Target, a contact-dependent growth inhibition system immunity protein from Enterobacterales: MDADMSKLCEMDNLVVAYFGQDCDIFDPDMDFDNLLNEYLATSHPFNLRMLLANIQEFEQDPDGLAIFSERYKHDFWPDRWDMTAEQWIGIVKERVINNLHTNGHSSELSHF

Starting design, a 68-residue minibinder: MEEEVRRIVRRLGKEEFLRLLREFARREGLSDRLIDFVAENLAIGNWHVVTRVYRRAREFVLSEVARR

The two are predicted to dock like this:
């Protein structure tokens, strides 16, 4: 009975539950955009901000890509989508930022 | 949907809820890895992944609950 908080982060949710070994059951085409759009459409803005924080942690660590790849080596092969892990992370980051701007437009504007 | 799955888990208990999800997973071909991940999140009260899998299993789970 271990509460292992170091293993559970928002990136785990995206990788394991949306882009992992079961993705063909959730989307038979295993289409990158379909899978990511489902995550974006079903995630609370809090989850999206946590994901961006996780990405920032990986980007700020000089070993971040290696740590990311090792953490998910059994769950996730981005070359399935003709991407490196770095490319996949970059595309996800851009899409999450754009989603927060577009869908959080009225609530996000209150902070500018 | 999170509120619905919270009610279902409260009613059934975590063990029975996970048992139903594993039966659904066997029928649909979902991996044990995914259901184990759901169990980890359920144990710490992180409902995002639990809700995603429940949404897929919803009709099966509700049907099983109705038979009681």
């Amino acid at each position: 009975m271990d509460a292992d908080m170091s293993k559970l982060c928002e990136m785990d949710n995206l990788v394991v539950a949306y882009f992992g070994q079961d993705c063909d059951i959730f989307d038979p085409d295993m289409d990158f955009d379909n899978l990511l759009n489902e995550y974006l459409a079903t995630s609370h803005p809090f989850n999206l901000r946590m994901l961006l924080a996780n990405i920032q942690e990986f980007e700020q660590d000089p070993d971040g890509l290696a740590i990311f790849s090792e953490r998910y080596k059994h769950d996730f092969w981005p070359d399935r989508w003709d991407m490196t892990a770095e490319q996949w992370i970059g595309i996800v980051k851009e899409r999450v930022i754009n989603n927060l701007h577009t869908n959080g437009h009225s609530s996000e504007l209150s902070h500018f | 949907m999170e509120e619905e799955v919270r009610r279902i888990v409260r009613r059934l208990g975590k063990e029975e809820f996970l048992r139903l999800l594993r039966e659904f997973a066997r029928r649909e071909g979902l991996s044990d890895r995914l259901i184990d991940f759901v169990a980890e999140n359920l144990a710490i009260g992180n409902w995002h992944v639990v809700t995603r899998v429940y949404r897929r299993a919803r009709e099966f789970v509700l049907s099983e609950v109705a038979r009681r």

The site is mostly helical. It mixes nonpolar target residues (Leu8, Val16, Ala17, Ile25, Phe26) with acidic ones (Glu10, Asp22, Asp24, Glu38, Asp75). The binder meets it with helices 3 and 4 and the loop leading into helix 3. All structures and outcomes here reflect a prediction model's view of the interface, and none is measured. Each mutant is built on and compared with the reference, the best design so far.

Incorporating E28A/S31Q into the starting design is predicted to reduce affinity sharply. Binder Glu28, in helix 2, only grazes target Ile25, whereas loop residue Ser31 rests against target Gln21 and hydrogen-bonds to Asp22. The mutant has no reliable placement. A longer glutamine may disturb that close polar fit, though the two swaps are not separated.

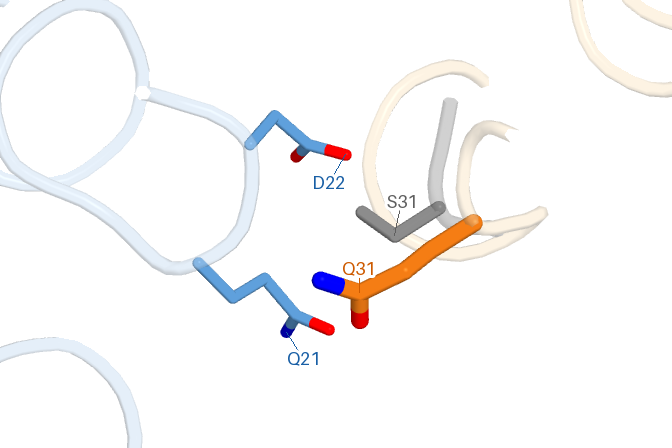
S31Q laid onto the reference pose, with the old side chain gray, the new one orange, and target Gln21 and Asp22 blue. These views use one predicted model apiece and draw its polar contacts as dashes; a bond that most other predictions lack is treated as absent in the text.

Relative to the reference, E28F/R52F is expected to bind far worse. Binder Arg52, in helix 4, lies against target Ala17, Tyr18 and Phe26, hydrogen-bonds to the Ala17 backbone and forms a salt bridge with Glu38. Phenylalanine can supply neither polar interaction, which may be why no convincing complex emerges.

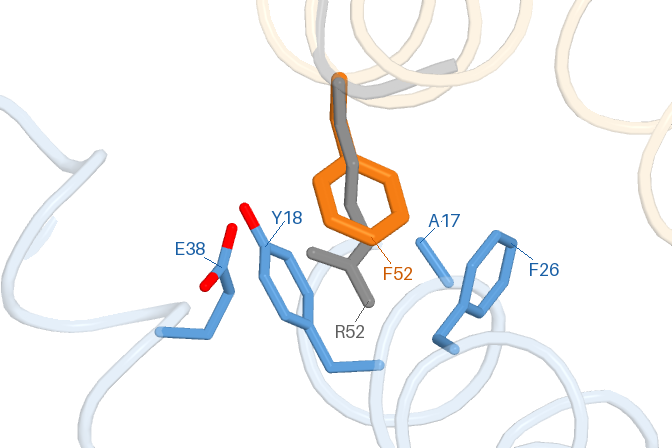
R52F among target Ala17, Tyr18, Phe26 and Glu38.

S31A/R33K makes the modelled interaction much weaker. Alanine removes the binder hydroxyl beside target Asp22. Binder Arg33, in helix 3, touches target Val16 and pairs with Asp75, and lysine keeps its charge but has less reach. The mutant's position is uncertain, and either swap could be responsible.

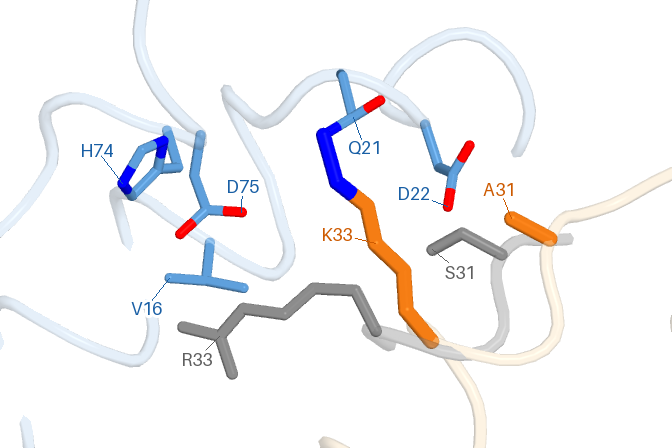
S31A/R33K near target Val16, Gln21, Asp22 and Asp75.

For G29R/R52F, the computed binding verdict is unfavorable. Binder Gly29 only skims target Asp22 and Ile25, while the second swap again strips the polar group from position 52. The drop is smaller than with E28F/R52F. An arginine near the target's acidic loop might compensate a little, but there is no dependable pose to show it.

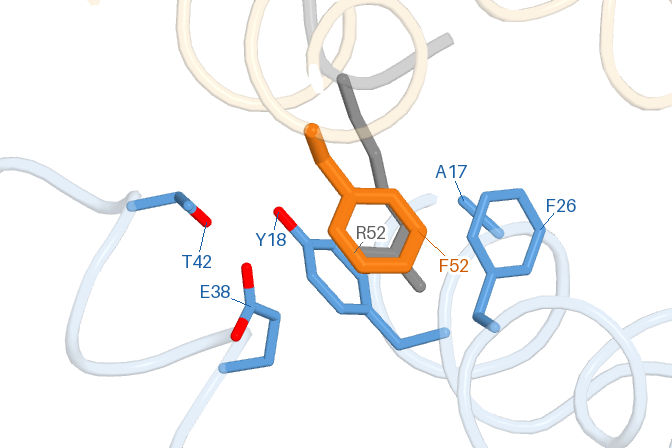
R52F with target Ala17, Tyr18, Phe26, Glu38 and Thr42.

As far as predicted binding goes, L30Y/I35L is highly detrimental. Binder Leu30 nestles against target Asp22, Ile25 and Phe26, while binder Ile35 makes no lasting contact. The mutant does not dock convincingly. Tyrosine may be too bulky for the loop's niche, or the swap at 35 may disturb the binder's own packing.

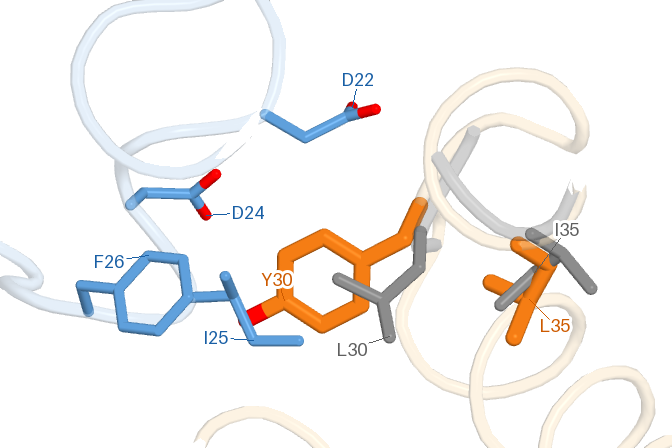
L30Y/I35L with target Asp22, Asp24, Ile25 and Phe26.

Incorporating E28F/R52E is expected to cut affinity severely. Binder position 52 goes from positive to negative where it formerly paired with target Glu38. Repulsion is a plausible cause, although the new contacts cannot be trusted and the phenylalanine at 28 may contribute.

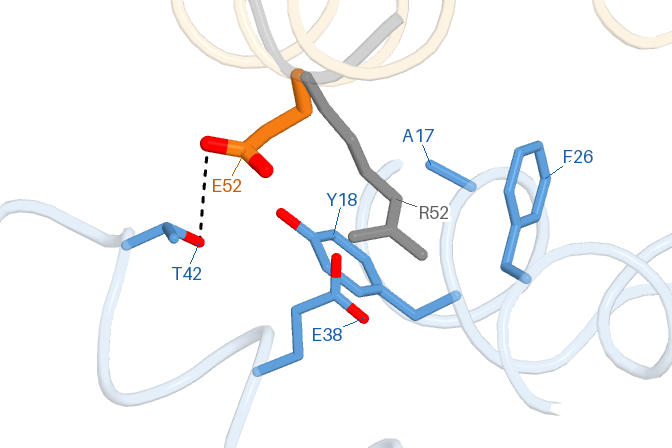
R52E beside target Ala17, Tyr18, Phe26 and Glu38.

Relative to the reference, S31P/I44E is predicted to bind much worse. Proline removes both the hydroxyl and the backbone NH of binder Ser31, next to target Asp22. Glutamate introduces a charge where binder Ile44 lay against target Leu8. Both look chemically ill-suited, and the mutant finds no clear binding position.

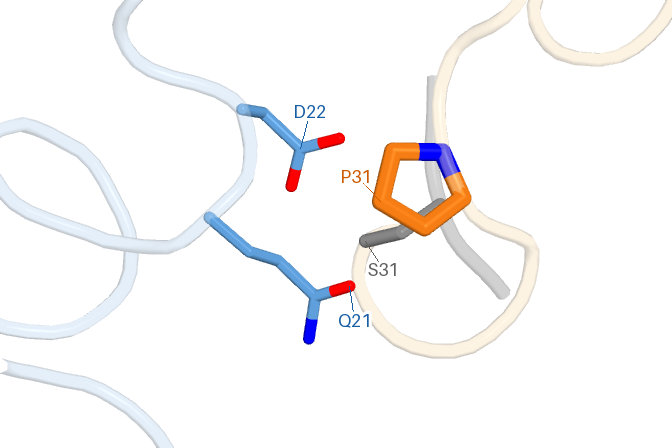
S31P overlaid on the reference pose, beside target Gln21 and Asp22.

I44A/N46M makes the predicted interaction stronger. Binder Ala44 keeps only light contact with target Leu8, but loop position 46, which as asparagine just brushed target Asn13, now lays a methionine against that leucine. The flexible nonpolar chain seems to take over the isoleucine's job, although binder His48 loses contact with target Tyr39. Both swaps carry forward in the new reference.

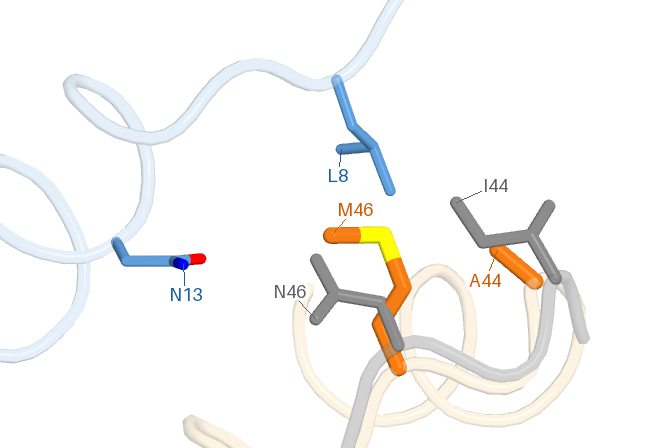
I44A/N46M with target Leu8 and Asn13.

Looking at L34F/R52K, the modelled binding verdict is strongly unfavorable. Binder Leu34 sits against target Ala17, Asp22 and Phe26, where an aromatic ring may not fit. Lysine at 52 retains the charge but lacks arginine's flat, multiply hydrogen-bonding tip. With the complex unresolved, neither explanation can be singled out.

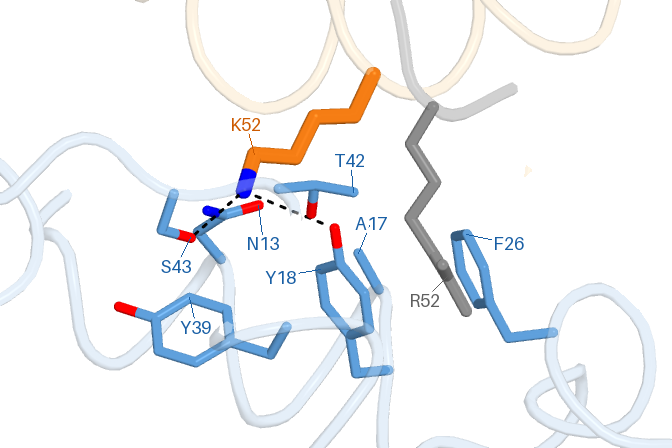
R52K near target Asn13, Ala17, Tyr18, Phe26 and Tyr39.

For predicted binding, F37L/N41Y is very detrimental. Binder Phe37 spans target Leu8, Asp12, Asn13 and Val16, and binder Asn41, a helical turn away, just reaches Leu8 and Asn13. Shifting bulk from 37 to 41 may crowd this surface, but no reliable geometry confirms that.

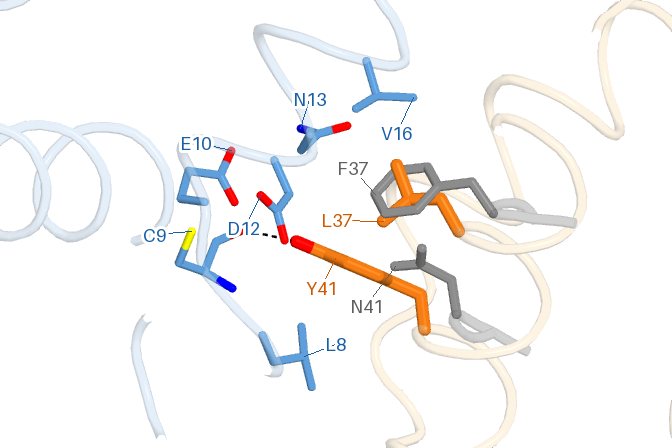
F37L/N41Y facing target Leu8, Asp12, Asn13 and Val16.

Incorporating L30R/F37W greatly reduces the expected affinity. Both binder side chains grow, one beside target Asp22, Ile25 and Phe26, the other over target Asn13 and Val16. The mutant's placement is doubtful. Tryptophan might prop helix 3 away from the target, though the arginine could also be at fault.

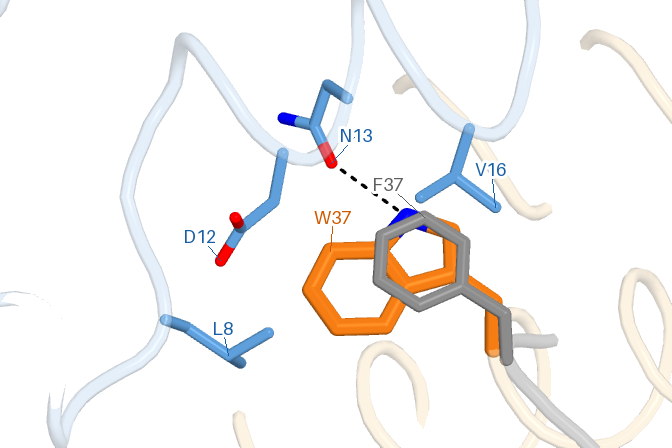
F37W against target Leu8, Asp12, Asn13 and Val16.

Relative to the reference, L30K/F37V is predicted to bind better. Binder Lys30 keeps contact with target Asp22 and Ile25, gives up Phe26 and gains a salt bridge to Asp24. Binder Val37 covers only target Asn13 and Val16. Elsewhere, binder Asn41 and His48 gain hydrogen bonds to target Asn13 and Glu10, respectively, and binder Met46 reaches target Phe46. Binder Ser31, Leu34 and His48 lose their respective links to target Gln21, Asp22 and Tyr18. The new charge pair and smaller side chain may together let the binder reseat. This mutant becomes the reference.

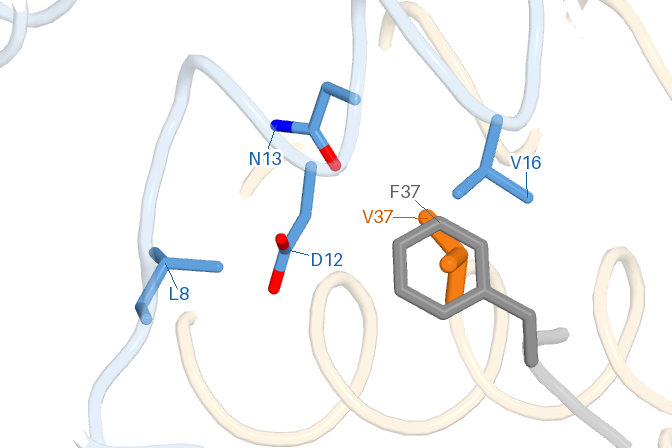
F37V against target Leu8, Asp12, Asn13 and Val16.

M46Y/H48M makes the computed interaction far weaker. In the reference, binder Met46 leans on target Phe46 and Met50, but tyrosine turns to target Leu8 instead. Binder His48 hydrogen-bonds to target Glu10 and touches Ser43 and Asn47, whereas methionine merely rests on target Thr42 and Ser43. A new contact between binder Leu34 and target Val16 apparently does not repay these losses.

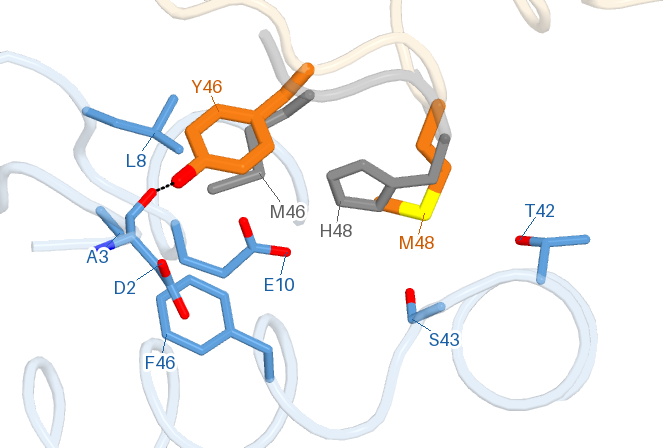
M46Y/H48M with target Leu8, Glu10, Thr42, Ser43 and Phe46.

For S31N/A44F, the predicted binding verdict is heavily unfavorable. Binder Asn31 preserves the hydrogen bonding to target Asp22, and binder Phe44 adds target Lys7 to the existing Leu8 contact. These contacts do not explain the drop.

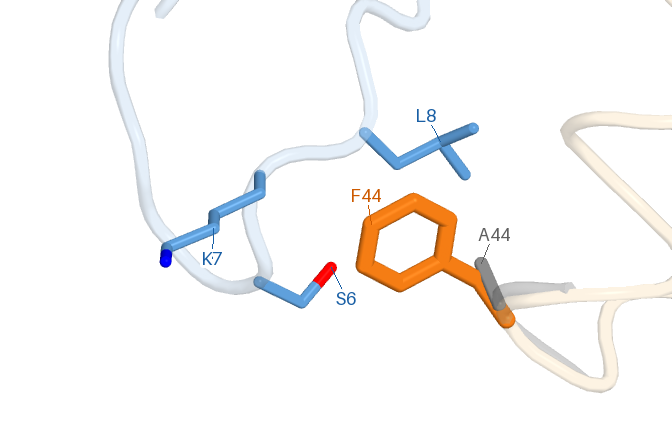
A44F beside target Ser6, Lys7 and Leu8.

As far as modelled binding goes, S31V/A44H is detrimental. Binder Val31 keeps the backbone hydrogen bond to target Asp22 but cannot make the side-chain one. Binder His44 still touches target Leu8, while binder Arg52 loses its salt bridge to target Glu38. The missing hydroxyl is a plausible contributor.

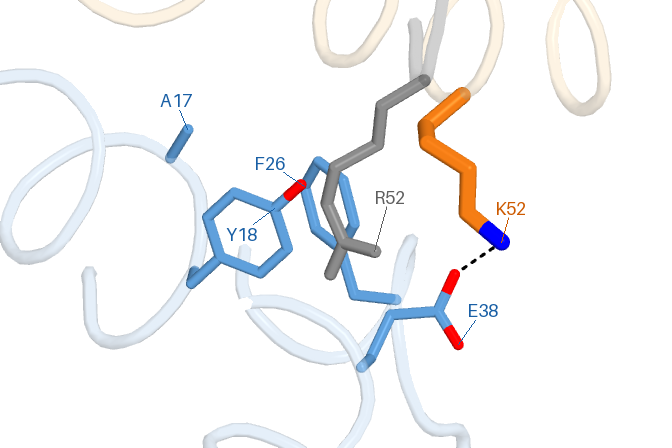
R52K with target Ala17, Tyr18, Phe26 and Glu38.



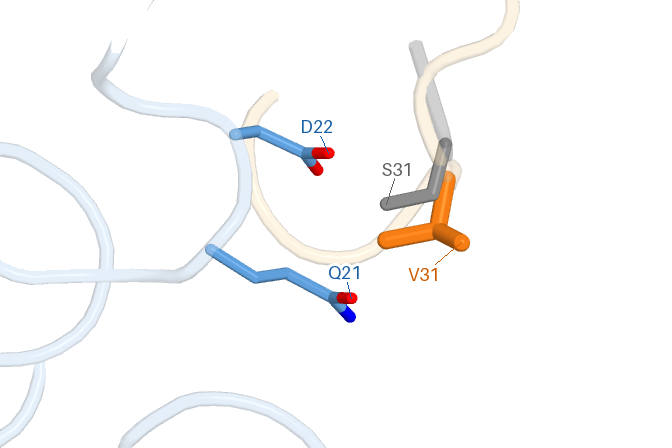
S31V next to target Gln21 and Asp22.

Incorporating M46H/R52K, tried on the same reference just before S31V/A44H, is predicted to lower affinity steeply. Binder position 46 leaves target Phe46 and Met50 and only grazes Asn47. Binder Lys52 keeps target Phe26 and the Glu38 salt bridge but loses Tyr18 and the Ala17 backbone bond, suggesting that charge alone does not replace arginine. Binder His48 also lets go of target Glu10, Ser43 and Asn47, and binder Arg33 ends up near the like-charged target Arg71.

Relative to the reference, R33E/L34Y is expected to bind far worse. Glutamate reverses the binder charge that paired with target Asp75, and tyrosine puts a large ring where leucine met target Ala17 and Phe26. Repulsion and crowding are both plausible, but no trustworthy complex is available to distinguish them.

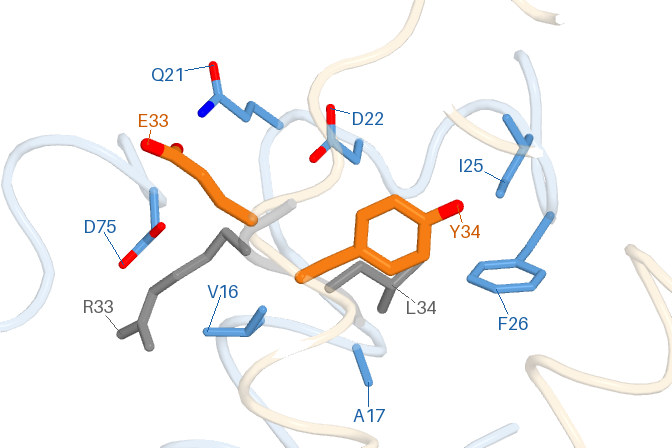
R33E/L34Y laid onto the reference pose, with target Val16, Ala17, Phe26 and Asp75.

R11E/E40L makes the predicted interaction stronger. Binder position 11, in helix 1, has no persistent target contact before or after. At binder position 40, a glutamate that hardly reached target Leu8 becomes a leucine that sits against it. That nonpolar match is the visible explanation, although an indirect effect of R11E cannot be excluded. Both swaps are kept.

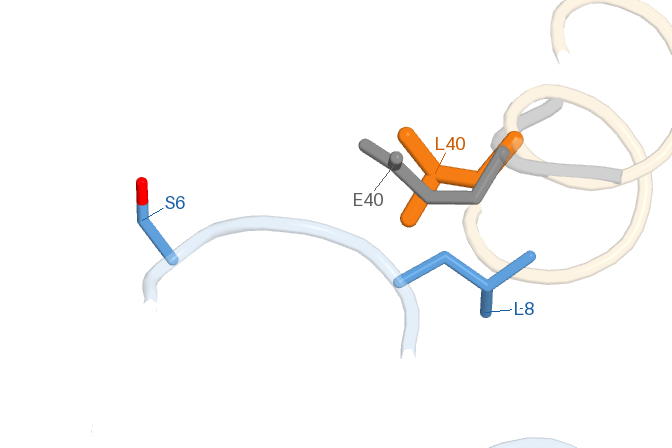
E40L beside target Ser6 and Leu8.

The best design overall carries R11E/L30K/F37V/E40L/I44A/N46M, has a confidently modelled interface and is predicted to bind far better than the start: MEEEVRRIVRELGKEEFLRLLREFARREGKSDRLIDVVALNLAAGMWHVVTRVYRRAREFVLSEVARR

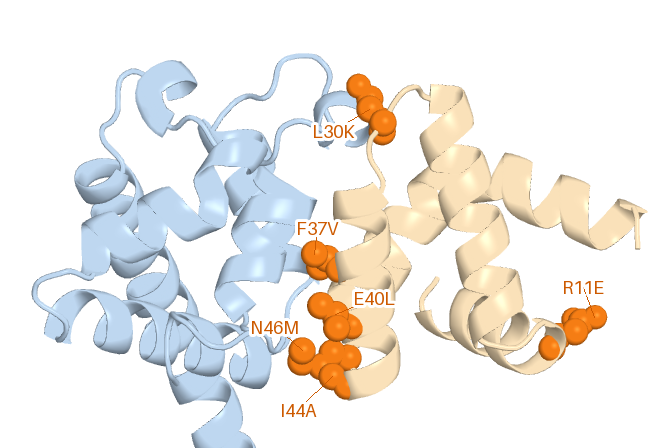
The final complex, with the target pale blue, the binder pale orange and side chains changed from the start as orange spheres.

The predictions favor a binder that answers the target's acidic residues with well-placed polar partners: Lys30 for target Asp24, Ser31 for Asp22, Arg33 for Asp75 and His48 for Glu10. They also favor arginine at binder position 52. In the final design it hydrogen-bonds to the target Ala17 backbone and lies against Tyr18 and Phe26 without the Glu38 salt bridge, so its shape seems to matter beyond its charge.

The preferred nonpolar side chains are aliphatic. Binder Leu34, Val37 and Val49 cover the surface around target Val16 and Ala17, binder Leu40 meets target Leu8 with a small Ala44 nearby, and binder Met46 meets target Met50. Binder Asn41 and Arg56 add hydrogen bonds to target Asn13 and the Ile25 backbone, respectively.

The predictions disfavor acidic residues at binder positions 33 and 52, replacement of Ser31, His48 or Arg52, and new aromatic bulk along the interface. Because every mutant carries two swaps, these preferences for individual positions remain inferences.